Nanobody substitutions at a helical site on an ACT domain protein

The target was an ACT domain-containing protein from Bacteroidota, possibly a single domain of it. The site was a mostly helical surface running into the C-terminal tail, with hydrophobic side chains among charged and polar ones.

Target sequence: MNKETSELENLISNMNPILNDADYVFCAVSDISGIDLNSIVMQFKEKEGLTLIISKSEADKLGLVYEYVASWITLSVQSQLTAVGFTSAFSKVLSDQNISCNVVAALHHDHIFVNNSDAARAMEALRKFQIKQ

Starting nanobody (VHH) sequence: QVQLVESGGGLVQAGGSLRLSCAASGSSITKYNVGWYRQAPGKQRELVAAILPLDFIKYADSVKGRFTISRDNAKNTVYLQMNSLKPGDTAVYYCNLESIDVDDDDDYWGQGTQVTVSS

In silico complex, binder last:
Amino acid sequence: MNKETSELENLISNMNPILNDADYVFCAVSDISGIDLNSIVMQFKEKEGLTLIISKSEADKLGLVYEYVASWITLSVQSQLTAVGFTSAFSKVLSDQNISCNVVAALHHDHIFVNNSDAARAMEALRKFQIKQ
Amino acid sequence: QVQLVESGGGLVQAGGSLRLSCAASGSSITKYNVGWYRQAPGKQRELVAAILPLDFIKYADSVKGRFTISRDNAKNTVYLQMNSLKPGDTAVYYCNLESIDVDDDDDYWGQGTQVTVSS
Repeated sequence: MNKETSELENLISNMNPILNDADYVFCAVSDISGIDLNSIVMQFKEKEGLTLIISKSEADKLGLVYEYVASWITLSVQSQLTAVGFTSAFSKVLSDQNISCNVVAALHHDHIFVNNSDAARAMEALRKFQIKQ
Repeated sequence: QVQLVESGGGLVQAGGSLRLSCAASGSSITKYNVGWYRQAPGKQRELVAAILPLDFIKYADSVKGRFTISRDNAKNTVYLQMNSLKPGDTAVYYCNLESIDVDDDDDYWGQGTQVTVSS
């Protein structure tokens, strides 16, 4: 067992997924004027405009268009920038259960957005992958 | 229904070795997280070693470097090779299979096998 495999196994063992309470959506906007900044989880600049991950409640108040209602899962373990394979591993585990996931690899944590209907199944898949002591 | 039969326990001197086996019937072990757990009198059951999805392996810190989990899919059997045994390894050892399918609640335990390490 090499060092990278041992570090990856440690990240998996301490992954500790947390399901956040609210509902979230992916929307496209031209700017964030009039949007409550506290409702924005992520923004990403694309050629077509700004992609937002935002609370469903705020999106509905603003009449924003979305096709997908997501649940937000945070992996509590802090992954280091050198943590090769972590995203690949948990994404593969979810895909093997036919769960599509959208990953936001943030500075401190990896975050996963799954279809609302898959949230419980996603949490169980990650628990079985982590296997607790 | 899945049945698990552990064997290979017994009395051994400190520093010795034992190999535990868990023979499964009724389903393929490849459908499961496979694990060895142990419970000493008056203590909670604890994970010793597991083979996880994507073939990742996890060991309890107290056994790392001394114990090796493995499986033989053709014999539908899980093993625990225990080397450099210490009196603190004395416990009943249980084999566990937990389904990797999230839509399946199957979780199977063996009856356990006693390992006793004398000083």

Numbering is sequential along each chain and follows no antibody scheme. The structures and the effects on binding were all computed, so they are plausible estimates rather than measurements.

In the starting model, CDR2 supplied much of the hydrophobic contact, with binder L52, P53, L54 and F56 spread over a patch that included target I12, A89, V93, F129 and I131. CDR3 made backbone hydrogen bonds to target Q97 and K128 and salt bridges to target R121 and R127. Each variant was built on and compared with the reference, meaning the best design up to that point. Substitutions always refer to the binder.

1. L54F+D101S made predicted binding much weaker. Binder L54 in CDR2 had rested against target A89, K92 and V93, while the backbone of D101 in CDR3 had hydrogen-bonded to target K128. The variant could not be placed reliably. A phenyl ring may have been too bulky at 54, but its effect could not be separated from that of the serine.

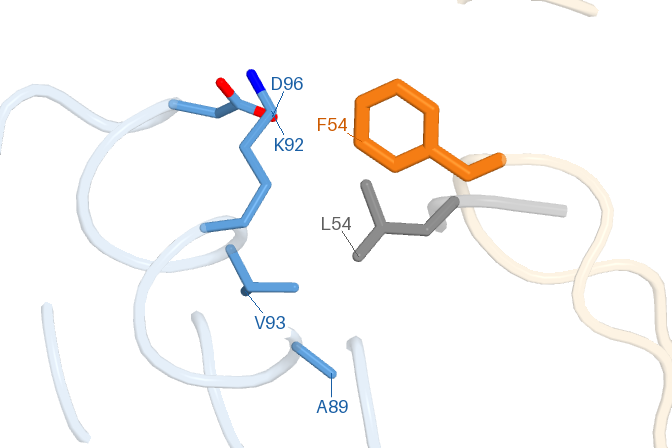
Close-up of L54F laid onto the reference pose, with the old side chain gray, the new one orange and target A89, K92, V93 and D96 blue. These views use one predicted model apiece and draw its polar contacts as dashes; a bond that most other predictions lack is treated as absent in the text.

2. L52T+F56L+I57L, all in CDR2, was expected to reduce affinity sharply. Binder L52 had touched target I131, F56 had lain across target L8, E9, I12, A89 and F129, and the I57 backbone had bonded to target E9. No trustworthy complex emerged, so the contacts could not show why this combination fared badly.

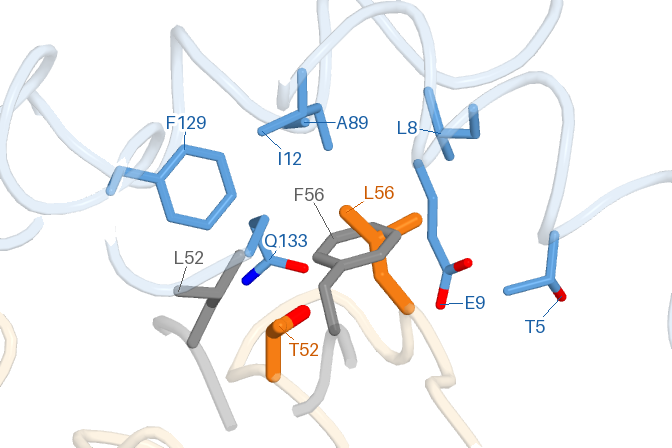
F56L and L52T, shown with target L8, E9, I12, A89 and F129.

3. With L54Y+F56W, predicted binding was far weaker. Both substitutions enlarged CDR2 side chains that already met the target around A89, and the binding mode became uncertain. Crowding against the helices was a reasonable inference, though neither ring was tested alone. The starting design remained the reference.

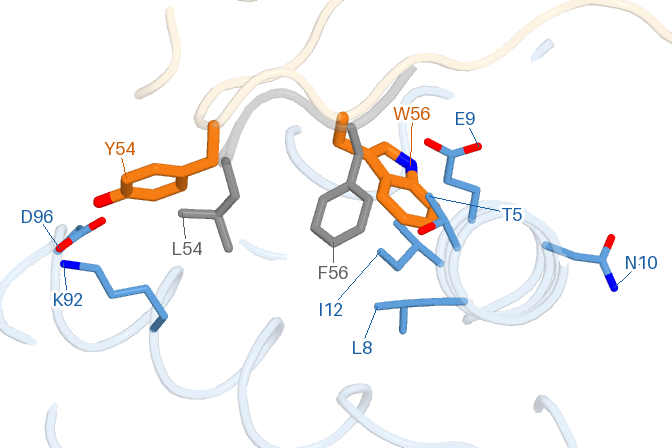
F56W and L54Y laid onto the reference pose, near target L8, E9, I12, K92 and D96.

4. I57L+I100L gave stronger predicted binding and became the reference. Before and after, the backbone of binder residue 57 in CDR2 bonded to target E9, and that of residue 100 in CDR3 to target Q97. Leucine moves the side-chain branch one carbon farther from the backbone, which can alter loop preferences, but the unchanged contacts did not explain the gain.

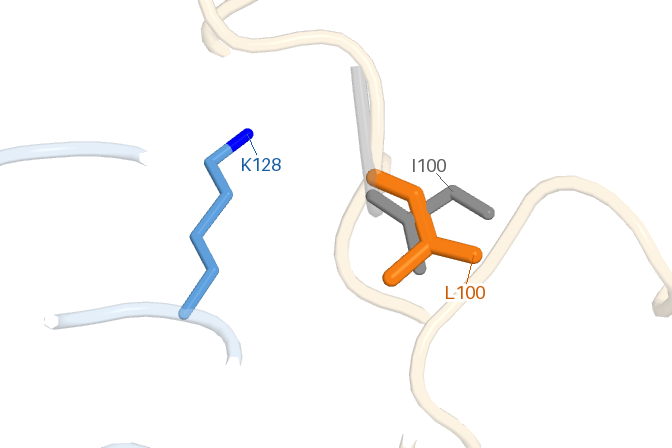
Close-up of I100L with target K128.

5. L52V+E98R+S99P was expected to reduce affinity greatly. Binder V52 touched target F129 as well as I131, and P99 kept the backbone bond to target K128. Arginine at 98 removed an unfavorable approach to target E124, but also gave up the salt bridge to target R127. Elsewhere, binder F56 lost contact with target E9 and A89, and L57 lost its bond to target E9, suggesting that CDR2 had shifted.

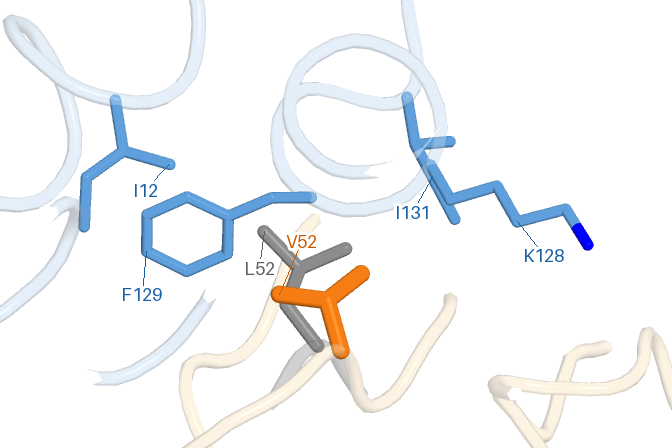
L52V among target I12, K128, F129 and I131.

6. For L57Y+N96E+V102E, predicted binding was much weaker, with no dependable placement. Binder L57 had bonded through its backbone to target E9, and N96 had only grazed target K132. V102 in CDR3, however, had nestled against target Q97, R121, E124 and A125. A carboxylate there would presumably be costly to shield from water and would sit near target E124, making it a plausible but unproven culprit.

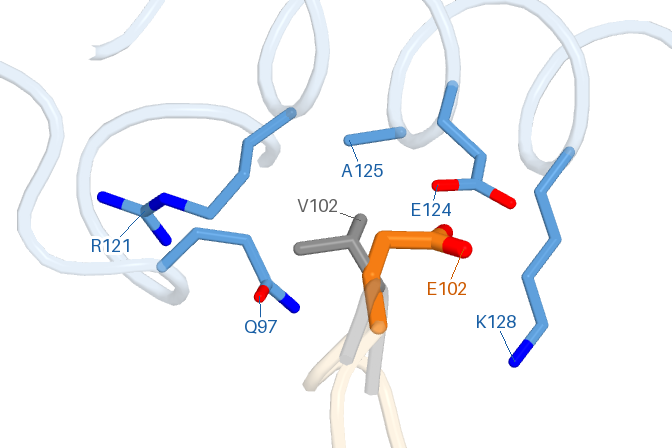
V102E with target Q97, R121, E124, A125 and K128.

7. The CDR3 variant N96L+L100F+D104E was expected to reduce affinity substantially. Binder N96 had been marginal to the interface, while L100 and D104 had made backbone bonds to target Q97 and K128, respectively. Such bonds depend on loop shape, which the new side chains might have disturbed, but the modelled complex was too uncertain to tell.

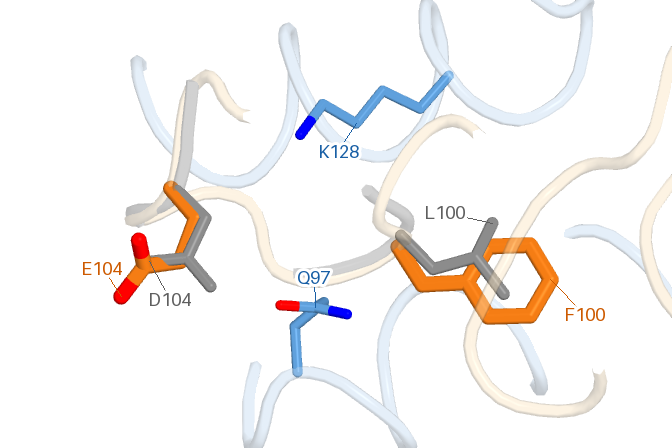
L100F and D104E beside target Q97 and K128.

8. L52T+P53Q+L100I was expected to enhance affinity. Where binder L52 had touched target I131, threonine contacted both F129 and I131 and hydrogen-bonded to the F129 backbone. Binder Q53 kept proline's contact with target F129, reached V93 and bonded to D96. Side chains able both to pack and to hydrogen-bond seemed to suit this partly polar surface, although no single substitution could take the credit. Residue 100, back to isoleucine, kept its bond to target Q97. The new reference carried L52T+P53Q+I57L relative to the start.

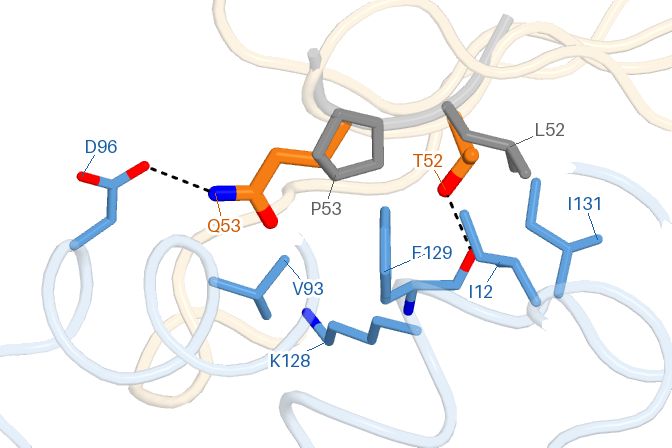
L52T and P53Q with target V93, D96, F129 and I131.

9. Predicted binding became far weaker with L54V+S99T+I100Y. Binder L54 had leaned on target A89 and K92, and the backbones of S99 and I100 had held target K128 and Q97. The shorter valine may have fallen short of the helix, or the added bulk may have distorted CDR3. There was no reliable structure to distinguish these possibilities.

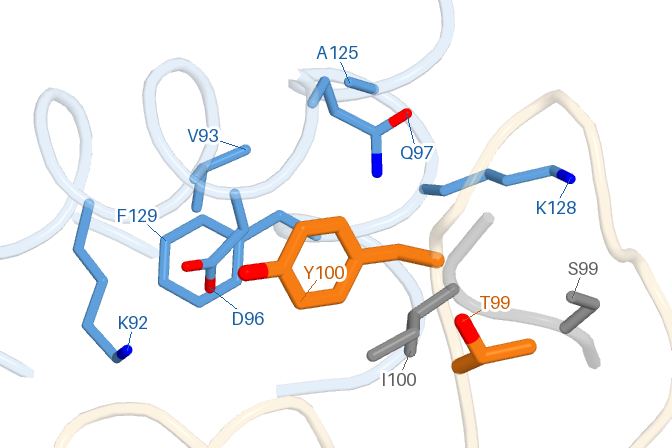
I100Y and S99T, shown with target V93, D96, Q97, K128 and F129.

10. L57K+K58A+V102E led to much weaker predicted binding, and the nanobody found no convincing orientation. In the reference, binder K58 had touched target S13 and bonded to the backbone of target Q130 and I131, which an alanine side chain could not do. The variant also introduced charges at 57, whose backbone had held target E9, and at the closely packed 102. Any of these could have contributed.

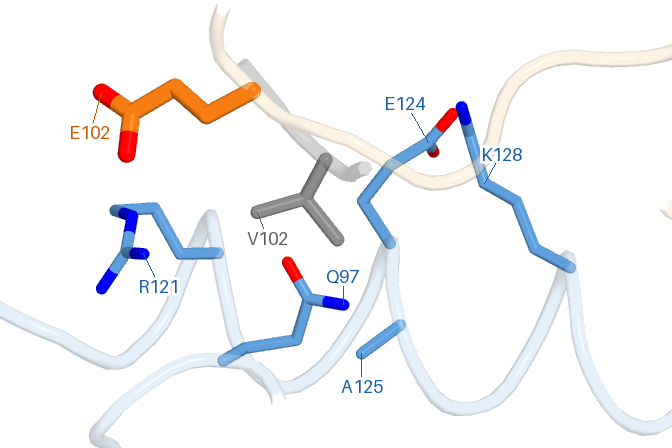
V102E laid onto the reference pose, among target Q97, R121, E124, A125 and K128.

11. T52S+K58N+S99K was expected to reduce affinity markedly. Serine lacked the methyl group of binder T52, which had sat against target F129 and I131, and asparagine had less reach than K58 toward the target's tail. Lysine at 99 added positive charge near target K128. These remained chemical suspicions, because the variant's position was poorly defined.

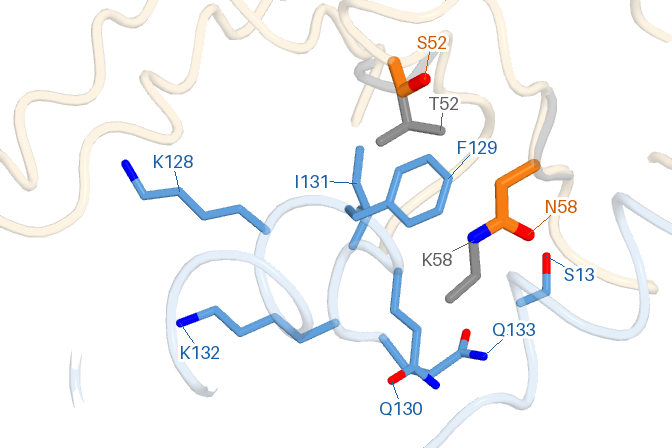
K58N and T52S laid onto the reference pose, with target S13, F129, Q130 and I131.

12. Much weaker predicted binding followed F56V+L57V+K58N. This shortened consecutive CDR2 side chains in a stretch that had spanned the target's N-terminal helix and C-terminal tail. No credible arrangement was obtained. Reduced packing around target L8 and I12 and lost bonds to the tail backbone were both possible causes.

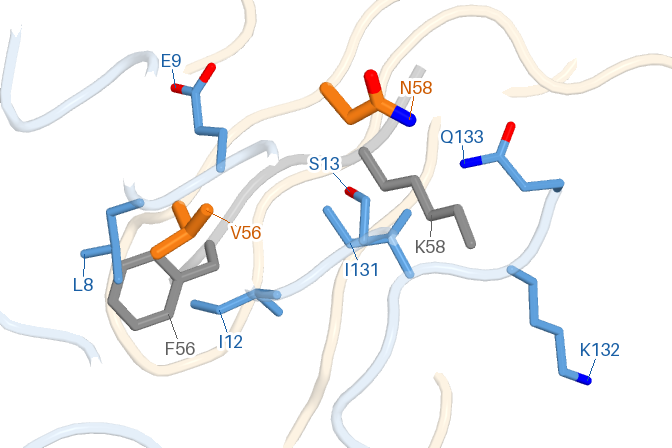
F56V and K58N near target L8, E9, I12, S13 and I131.

13. With F56L+I100M+D101T, predicted binding was far weaker and the docking was unresolved. Binder F56 had covered the hydrophobic patch around target I12 and F129, while I100 and D101 had made backbone bonds to target Q97 and K128. Since CDR2 and CDR3 changed together, the loss could not be assigned to either loop.

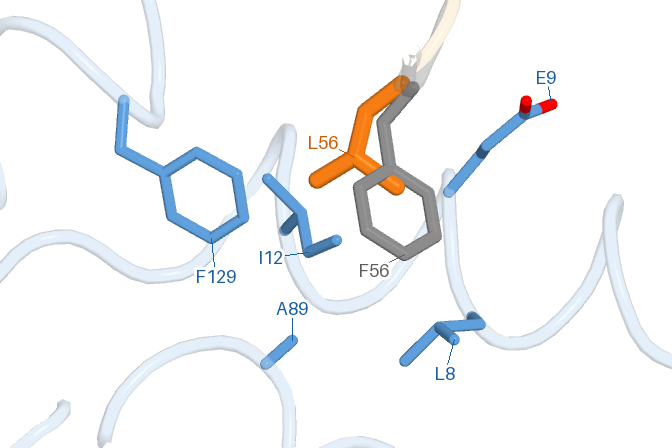
F56L laid onto the reference pose, against target L8, E9, I12, A89 and F129.

14. K58D+V102L+D103Y was expected to reduce affinity severely. Aspartate at 58 could not donate lysine's hydrogen bonds to the target's tail, leucine enlarged the closely fitted binder V102, and tyrosine removed the charge that had paired binder D103 with target R121. Each was a plausible cost, but the new contacts could not be modelled with confidence.

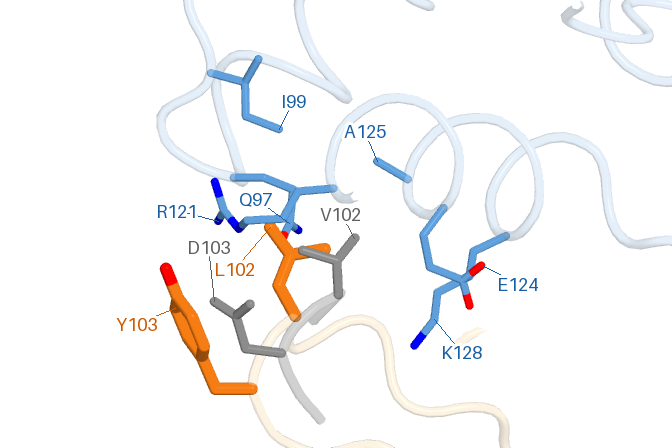
V102L and D103Y laid onto the reference pose, with target Q97, R121, E124 and A125.

15. Q53P+K58R+S99P gave much weaker predicted binding. Binder R58 kept lysine's contacts and P99 kept the bond to target K128, but P53 held none of glutamine's contacts with target V93, D96 and F129. Binder T52 also lost its bond to target F129, L54 its contact with target A89, and D103 its salt bridge to target R121, while binder D105 approached the like-charged target E124. Such scattered changes suggested that one or both prolines had reshaped the loops.

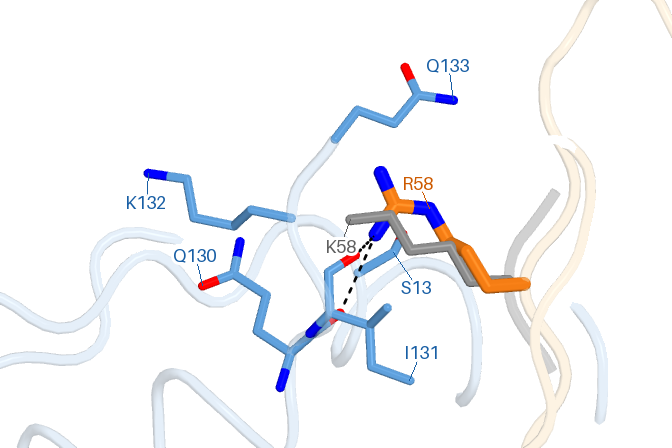
K58R with target S13, Q130, I131, K132 and Q133.

16. F56L+K58R+D106S was expected to enhance affinity and became the reference. Binder R58 retained the contact with target S13 and the bonds to the Q130 and I131 backbone, and now also lay against I131. Binder L56 still met target L8, E9 and F129 but no longer I12 or A89, and Q53 lost its bond to target D96. Residue 106 in CDR3 had no persistent target contact in either form. Arginine's extra packing or the reduced negative charge may have outweighed the losses, but neither was isolated.

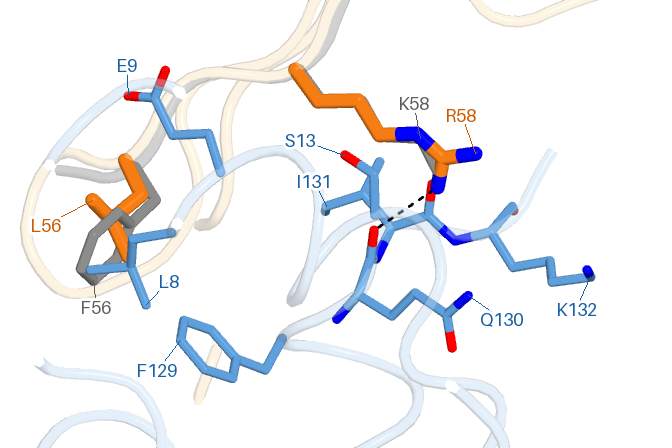
F56L and K58R with target L8, E9, S13, F129, Q130 and I131.

The best design was variant 16, which differed from the start by L52T+P53Q+F56L+I57L+K58R+D106S. Its predicted binding was much stronger than that of the starting nanobody, and its interface was modelled confidently.

Final sequence: QVQLVESGGGLVQAGGSLRLSCAASGSSITKYNVGWYRQAPGKQRELVAAITQLDLLRYADSVKGRFTISRDNAKNTVYLQMNSLKPGDTAVYYCNLESIDVDDDSDYWGQGTQVTVSS

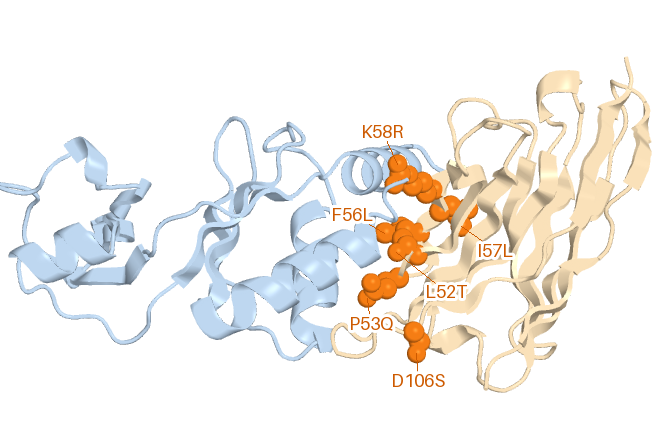
The whole final complex, with the target pale blue, the binder pale orange and the side chains that differ from the start as orange spheres.

In CDR2, the predictions favored a mix of packing and hydrogen bonding around target F129 and I131. That meant threonine at binder 52, glutamine at 53, leucines at 54, 56 and 57, and a long, basic hydrogen-bond donor at 58 to reach the tail backbone. Binder N33, A50 and framework L47 completed the packing around target I131. Context mattered, since all the substitutions of variant 2 ended up in the best design despite faring badly together in the starting one.

In CDR3, the predictions favored preserving the backbone bonds from binder 99 to 102 and 104 to target Q97 and K128. The preferred loop had serine at 99, isoleucine or leucine at 100, a compact valine at 102, and acids at 98 and 103 facing target R127 and R121. They disfavored combinations with an aromatic at 54 or 100, a short side chain at 58, proline at 99, glutamate at 102 or the loss of either salt bridge, although none of these changes was tested alone.